The binder covers a largely helical surface of a thioredoxin family protein from a Dehalococcoidia bacterium, where nonpolar side chains lie among charged ones. All structures and binding outcomes here are computed by a model, not measured.

Target: MEMTEERFLKGMTPTEHVGRMKVNRGRFVEVMSAVEIPQEDREYFADLTSPLRVAVVTEDWCGDHVSTVPVLYRLAVESGKLDVRVFMRDESWDLADAFLPPHRRDTVPVFAFFTGGDMRWIAVFIETSRGLVPVLDGMDDAIRDSLAHLPDIRADVNDMSQETRTALRRERGLYRVNHAAEWGRVISGDFRDVVADGLSRGPNSPPAEAGTEWPVPVA

Starting binder: MTEEEIKLFKKFLKEILKNWDKYSELERELFLRAYKDAKKNDSFKEFKATVYLLYLDMKASNR

Predicted structure:
């Protein structure tokens, strides 16, 4: 199924999205202010001959949403070349199914990039930068170590007390804000790279893919 | 902020103020409260983000 212009235009603008956030809004806003967009990435997008359209399928509770979507918003405002619309995954399963392989249909955030005039799908960025996965693992280790005084800090989340879950959520949020500049540079570069790859492909080629990967299920 | 970031931010702020009457009452209140809170708390992180969002909204809304 292809994304139509009509479907795209029904998505939330970034201002509408942030205005409706029920969770993580404060951290999202702090990350957006703290990210640093490299000049070469800003210029790459600003120099595009025509704006791109970006559909974001996401949910506000996701940590990767907090770290990645603000980078896209900063690129959009600073370049003037990205028209962004946001769709909540739980209300947009048709888009999740269109942009993701079946075994990953519940993954958020997902960024689908299109040429503006004809809505040609050129690229998809899934979840977060692949290079940040070990960094995110290190974050969780560091946070659990700093909270070692909580006896259930290493239990499954569903088995944690509310006190421990609250502490973990607070520390994850602070960590993401404190690393937003460095992580934002990585994410910005990966957005640029996947778009450049997608635009370099022929019009009948599948979209370029970036972000995290999982093994394809055996048929 | 880099020199280029400051230049862009001033541009965005100028455009928001130039188009002030085109924003809704709620959007104008958001701007004013974010500015007031930023001065009170000596922290401009939320005001900076508010400026980015209102500028982006102006461009997306075809105002």
């Amino acid at each position: 199924m292809e994304m139509t212009e009509e479907r795209f235009l029904k998505g939330m603008t970034p201002t509408e999205h942030v205005g409706r956030m029920k969770v993580n809004r404060g951290r999202f806003v702090e990350v957006m202010s703290a990210v640093e967009i490299p000049q070469e990435d800003r210029e790459y997008f600003a120099d595009l001959t025509s704006p791109l359209r970006v559909a974001v399928v996401t949910e506000d509770w996701c940590g990767d949403h907090v770290s990645t979507v603000p980078v896209l918003y900063r690129l959009a405002v600073e370049s003037g070349k990205l028209d962004v619309r946001v769709f909540m995954r739980d209300e947009s399963w048709d888009l999740a199914d269109a942009f993701l392989p079946p075994h990953r249909r519940d993954t958020v955030p997902v960024f689908a990039f299109f040429t503006g005039g004809d809505m040609r799908w050129i690229a998809v960025f899934i979840e977060t930068s692949r290079g940040l996965v070990p960094v995110l693992d290190g974050m969780d280790d560091a946070i659990r170590d700093s909270l070692a005084h909580l006896p259930d800090i290493r239990a499954d989340v569903n088995d944690m007390s509310q006190e421990t879950r609250t502490a973990l959520r607070r520390e994850r949020g602070l960590y993401r804000v404190n690393h937003a500049a460095e992580w934002g540079r990585v994410i910005s570069g990966d957005f640029r790279d996947v778009v450049a790859d997608g635009l370099s492909r022929g019009p009948n080629s599948p979209p370029a893919e970036a972000g995290t990967e999982w093994p394809v299920p055996v048929a | 902020m880099t020199e280029e970031e400051i230049k862009l931010f001033k541009k965005f702020l100028k455009e928001i103020l130039k188009n002030w009457d085109k924003y809704s009452e709620l959007e104008r209140e958001l701007f004013l409260r974010a500015y007031k809170d930023a001065k009170k708390n000596d922290s401009f992180k939320e005001f900076k983000a508010t400026v980015y969002l209102l500028y982006l909204d102006m461009k997306a809304s075809n105002r």

The binder has 63 residues and three helices, and initially rests mainly on its third. Every change is made in the binder, and each variant is built on, and compared with, the running best.

## Variant 1: Glu27Asp and Ala60Gln

Neither Glu27 in helix 2 nor Ala60 in helix 3 touches the target steadily. The predicted effect is positive, and both changes carry forward. Asp27 still has no partner, while Gln60 meets target Asp83 and hydrogen-bonds to the Val84 backbone. Its longer, polar side chain plausibly helps, though neither change is tested alone.

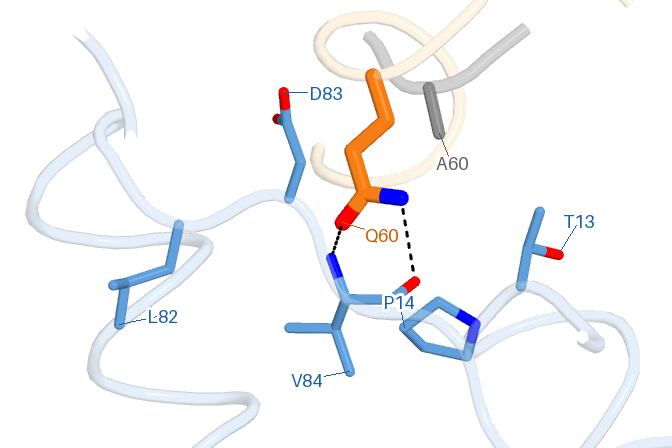
Ala60Gln near target Asp83 and Val84, with the old side chain gray, the new one orange and target residues blue. Each close-up shows one of several predicted models, with close polar atoms joined by dashes; the text follows the consensus of the predictions, so the two can differ.

## Variant 2: Arg33Trp and Glu46Pro

Arg33 in helix 2 has no lasting contact; Glu46 in helix 3 touches target Val29 and forms a salt bridge with Arg25. Predicted binding is stronger, making this the running best. Trp33 lies against target Arg25, Gly26 and Val29, and Pro46 against Val29 and Glu30. The binder shifts, giving up helix 1 contacts and bringing its Leu26 onto the target. Together, the two rings probably cover this patch better than the charged residues did.

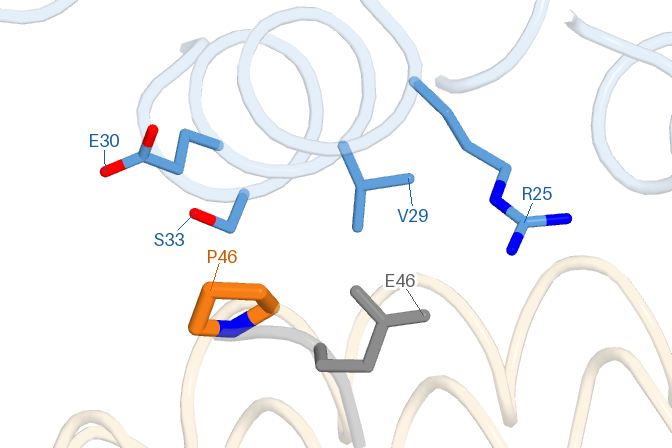
Glu46Pro beside target Arg25, Val29, Glu30 and Ser33.

## Variant 3: Trp33Gln and Leu53Met

Trp33 covers target Arg25, Gly26 and Val29, while Leu53 in helix 3 sits among target Pro14, Thr15, Met32 and Tyr73. This is a far poorer predicted binder. Gln33 finds no partner; Met53 reaches target Val18 and Met32 but leaves Pro14 and Tyr73. The binder slips back toward its original position, suggesting that the tryptophan helps anchor helix 2, though either change could be costly.

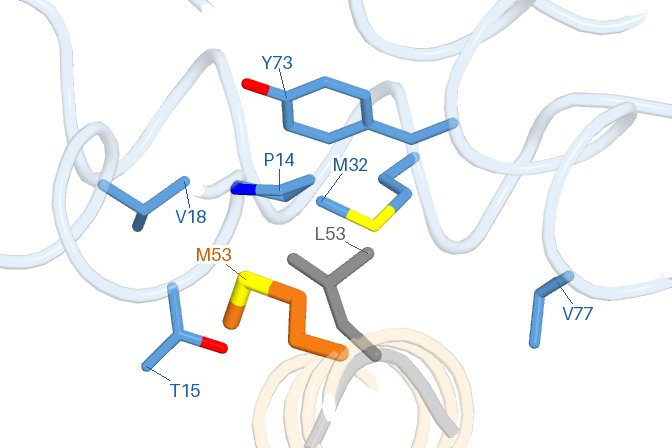
Leu53Met among target Pro14, Thr15, Val18, Met32 and Tyr73.

## Variant 4: Leu30Ser and Leu53Ile

Leu30 in helix 2 rests on target Thr15, Val18 and Gly19, beside the hollow holding the binder's Leu53. The variant underperforms badly in silico. The model cannot place it reliably, so its contacts are unknown. Serine removes nonpolar surface and isoleucine branches closer to the backbone; either could spoil the fit.

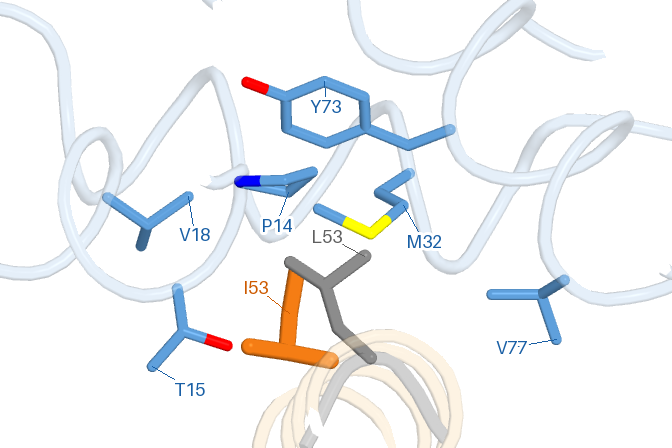
Leu53Ile with target Pro14, Thr15, Val18, Met32 and Tyr73.

## Variant 5: Leu53Ile and Leu56Ala

Leu53 occupies the hollow by target Met32, and Leu56, one turn along, covers target Ala76 and Val77. Predicted binding is much weaker. Ile53 touches target Val18 and Met32 but loses Pro14 and Tyr73, as methionine did, and Ala56 only grazes Val77. Hydrogen bonds from binder Asp27 and Gln60 also disappear. Helix 3 probably seats less snugly, with the changes' separate shares unknown.

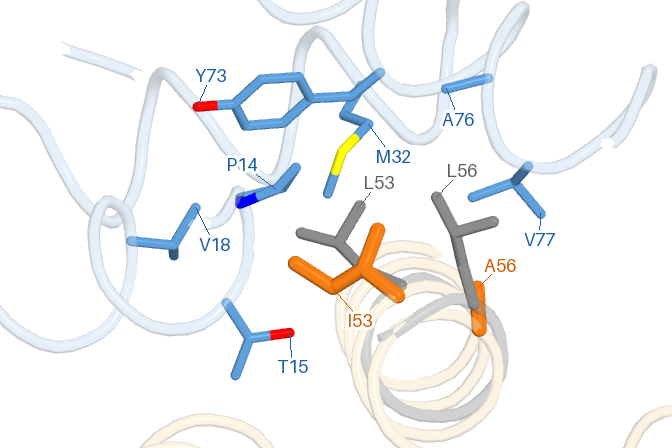
Leu53Ile and Leu56Ala facing target Pro14, Met32, Tyr73, Ala76 and Val77.

## Variant 6: Leu30Ser and Gln60Glu

Leu30 contacts target Thr15, Val18 and Gly19; in the running best, Gln60 hydrogen-bonds to the backbone of target Leu82. The predicted effect is strongly negative. Again the placement is unreliable, casting suspicion on Ser30, common to both such cases. Glutamate also lacks glutamine's hydrogen-bond donor and could be repelled by target Asp83.

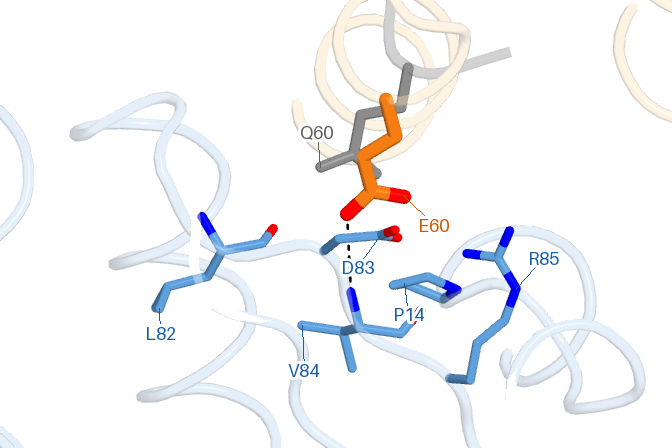
Gln60Glu near target Leu82, Asp83, Val84 and Arg85.

## Variant 7: Leu30Val

This time the leucine over target Thr15, Val18 and Gly19 changes alone. The score is essentially level, and Leu30 stays. Val30 keeps only target Val18, while binder Asp57 gains a hydrogen bond to the target's Thr15 backbone. A smaller nonpolar residue seems sufficient here.

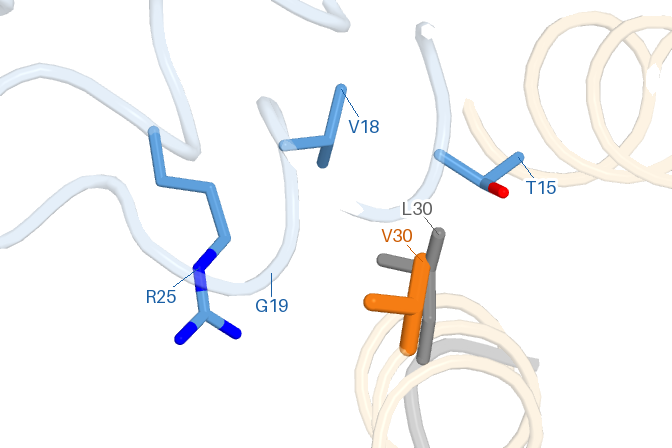
Leu30Val beside target Thr15, Val18 and Gly19.

## Variant 8: Trp33Arg and Tyr52Leu

Trp33 lies over target Arg25, Gly26 and Val29, and Tyr52 in helix 3 touches target Val77. The result is far inferior by the score. Leu52 still meets Val77, but Arg33 holds nothing, and binder Leu26 lifts away as the pose shifts. This echoes Gln33 and supports an anchoring role for tryptophan, although Leu52 may add to the loss.

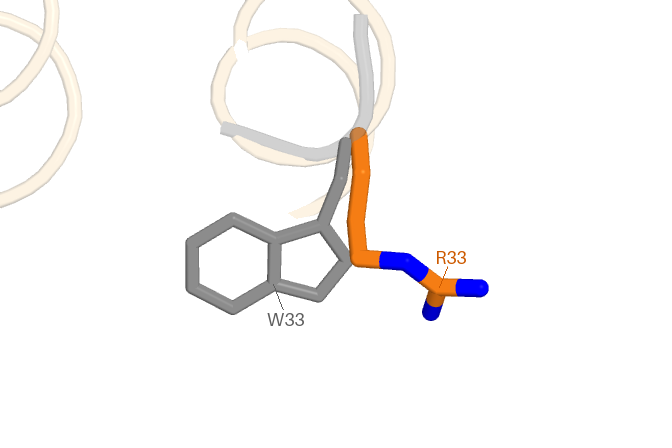
Trp33Arg, with the old binder superimposed on the new pose and no target residue near enough to draw.

## Variant 9: Ala49Tyr

Ala49 in helix 3 sits against target Met32 and Ser33. Predicted binding is weaker with tyrosine. Tyr49 keeps both neighbors and adds a hydrogen bond to target Arg74, but binder Leu53 loses target Pro14 and Thr15. The bulky ring probably nudges the helix out of place, outweighing the added bond.

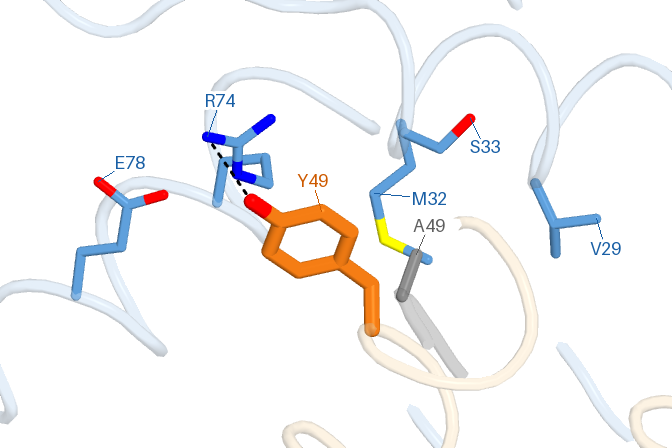
Ala49Tyr near target Met32, Ser33 and Arg74.

## Variant 10: Leu26Val

Leu26 in helix 2 touches target Glu16, Gly19 and Arg20. The variant outperforms the running best in silico and replaces it. Val26 retains Gly19 and Arg20, and binder Glu29 gains a salt bridge with target Arg25. The shorter side chain may let helix 2 settle more favorably over the glycine.

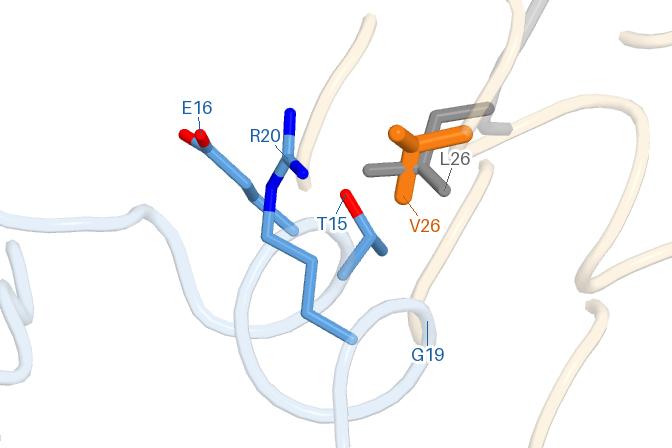
Leu26Val beside target Glu16, Gly19 and Arg20.

## Variant 11: Lys39Ile and Tyr52Leu

Lys39 in helix 2 has no stable target partner, whereas Tyr52 leans on target Val77. The pair gives a poorer predicted binder. Ile39 remains out of contact and Leu52 scarcely reaches Val77. Losing the aromatic ring is a plausible cause, but an indirect effect of Ile39 cannot be excluded.

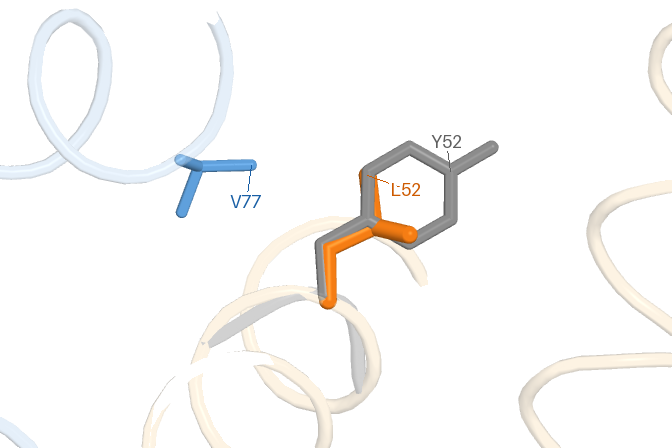
Tyr52Leu next to target Val77.

## Variant 12: Leu54Ala and Arg63Met

Leu54 in helix 3 contacts target Thr15, and the terminal Arg63 lies near the like-charged target Arg85. The predicted effect is sharply negative. Met63 removes that repulsion but makes no contact, and Ala54 hardly meets Thr15. Binder Asp27 and Leu30 also lose that threonine, and the Glu29 salt bridge breaks, so Leu54 may support the surrounding interface.

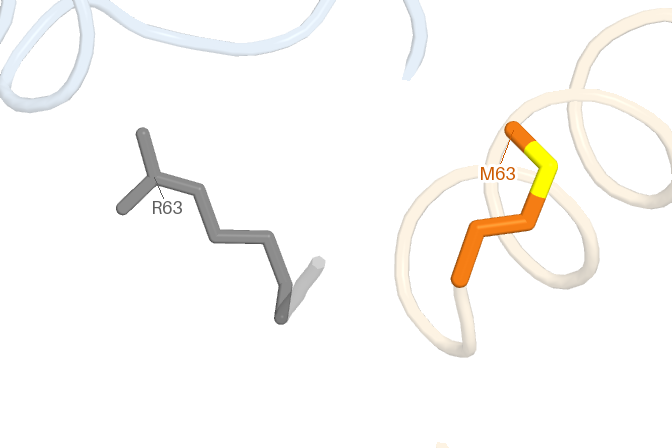
Arg63Met, with the old binder overlaid on the new pose and no target residue close enough to show.

## Variant 13: Leu17Glu and Leu56His

Leu17 in helix 1 makes no steady target contact; Leu56 covers target Ala76 and Val77. Predicted binding is about the same, and neither change is kept. Glu17 stays clear of the target, while His56 preserves both contacts, apparently standing in for leucine. Binder Asp57 gains contact with target Pro14 and a hydrogen bond to the Thr15 backbone.

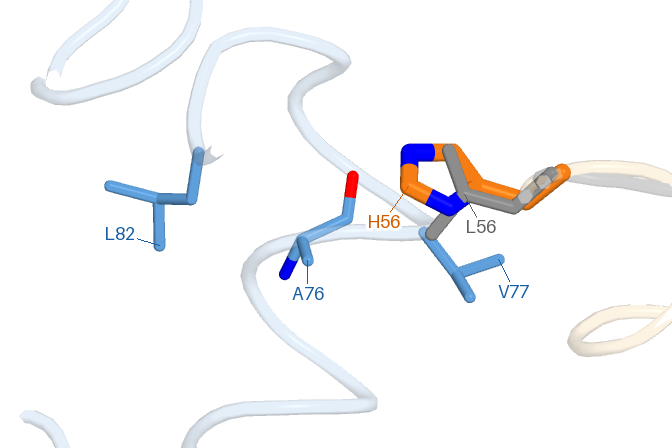
Leu56His with target Ala76, Val77 and Leu82.

## Variant 14: Leu56His

The leucine against target Ala76 and Val77 now changes by itself. The predicted effect is neutral, so Leu56 remains. His56 touches only Val77, which binder Tyr52 leaves, while binder Asp57 makes the same gains as before. These shifts may offset each other.

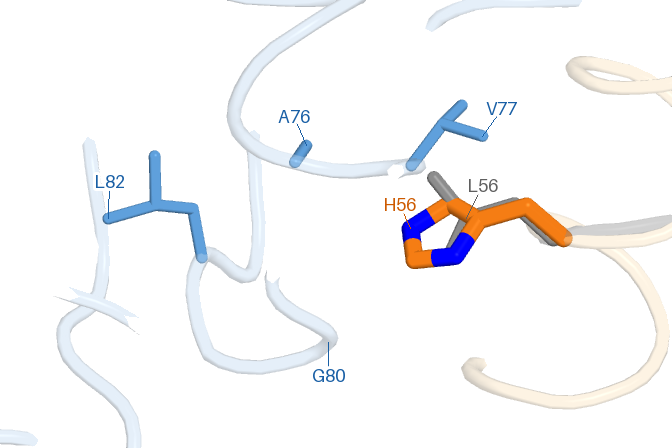
Leu56His near target Ala76, Val77, Gly80 and Leu82.

## Variant 15: Ile6Lys

Ile6 in helix 1 has no consistent contact with the target. The variant ties in silico and is not adopted. Lys6 makes none either, as expected away from the interface.

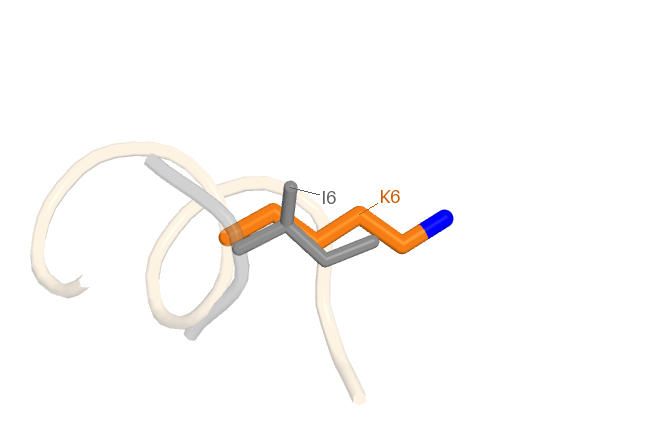
Ile6Lys, with no target residue within drawing range.

## Variant 16: Pro46Glu and Gln60Ala

Both positions return to their starting residues: Pro46 touches target Val29 and Glu30, and Gln60 bonds to the target's Leu82 backbone. Predicted binding is far weaker. Glu46 recovers its salt bridge with target Arg25, Ala60 touches nothing, and the binder swings back onto helix 1, losing contacts from its Val26 and Asp27. Trp33 evidently cannot maintain the pose without help from one or both replaced residues.

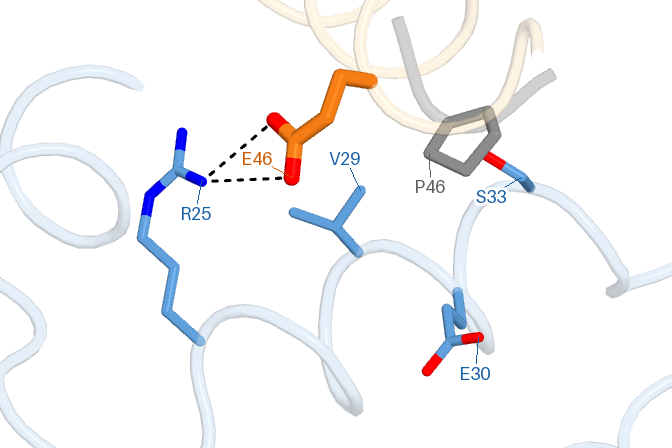
Pro46Glu beside target Arg25, Val29, Glu30 and Ser33.

## What the predictions favor

The overall best is variant 10, carrying Leu26Val, Glu27Asp, Arg33Trp, Glu46Pro and Ala60Gln. It is a far better predicted binder than the start, with a confidently modelled interface.

Final binder: MTEEEIKLFKKFLKEILKNWDKYSEVDRELFLWAYKDAKKNDSFKPFKATVYLLYLDMKQSNR

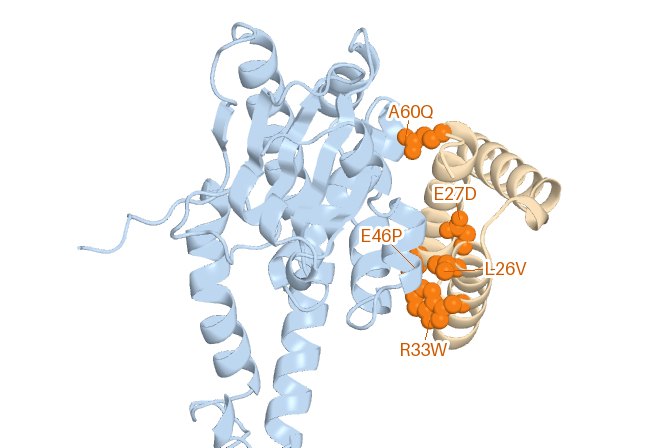
The final complex, with the target pale blue, the binder pale orange and side chains that differ from the start as orange spheres.

The predictions favor helices 2 and 3 lying together on the target. Helix 2 does best with compact valine at 26 over target Gly19, nonpolar leucine or valine at 30 against Val18, and tryptophan at 33 across Arg25, Gly26 and Val29.

On helix 3, they favor proline at 46, small alanine at 49, tyrosine at 52 and leucines at 53 and 54, with leucine or histidine at 56 against target Val77. Binder Asp27, Glu29 and Gln60 add polar links to target Thr15, Arg25 and the Leu82 backbone.

Bulk at 49 is best avoided. So, on the less certain evidence of paired changes, are serine at 30, flexible polar residues at 33, isoleucine or methionine at 53, and alanine at 54 or 56. An extra hydrogen bond or salt bridge does not appear to repay disturbing this close fit.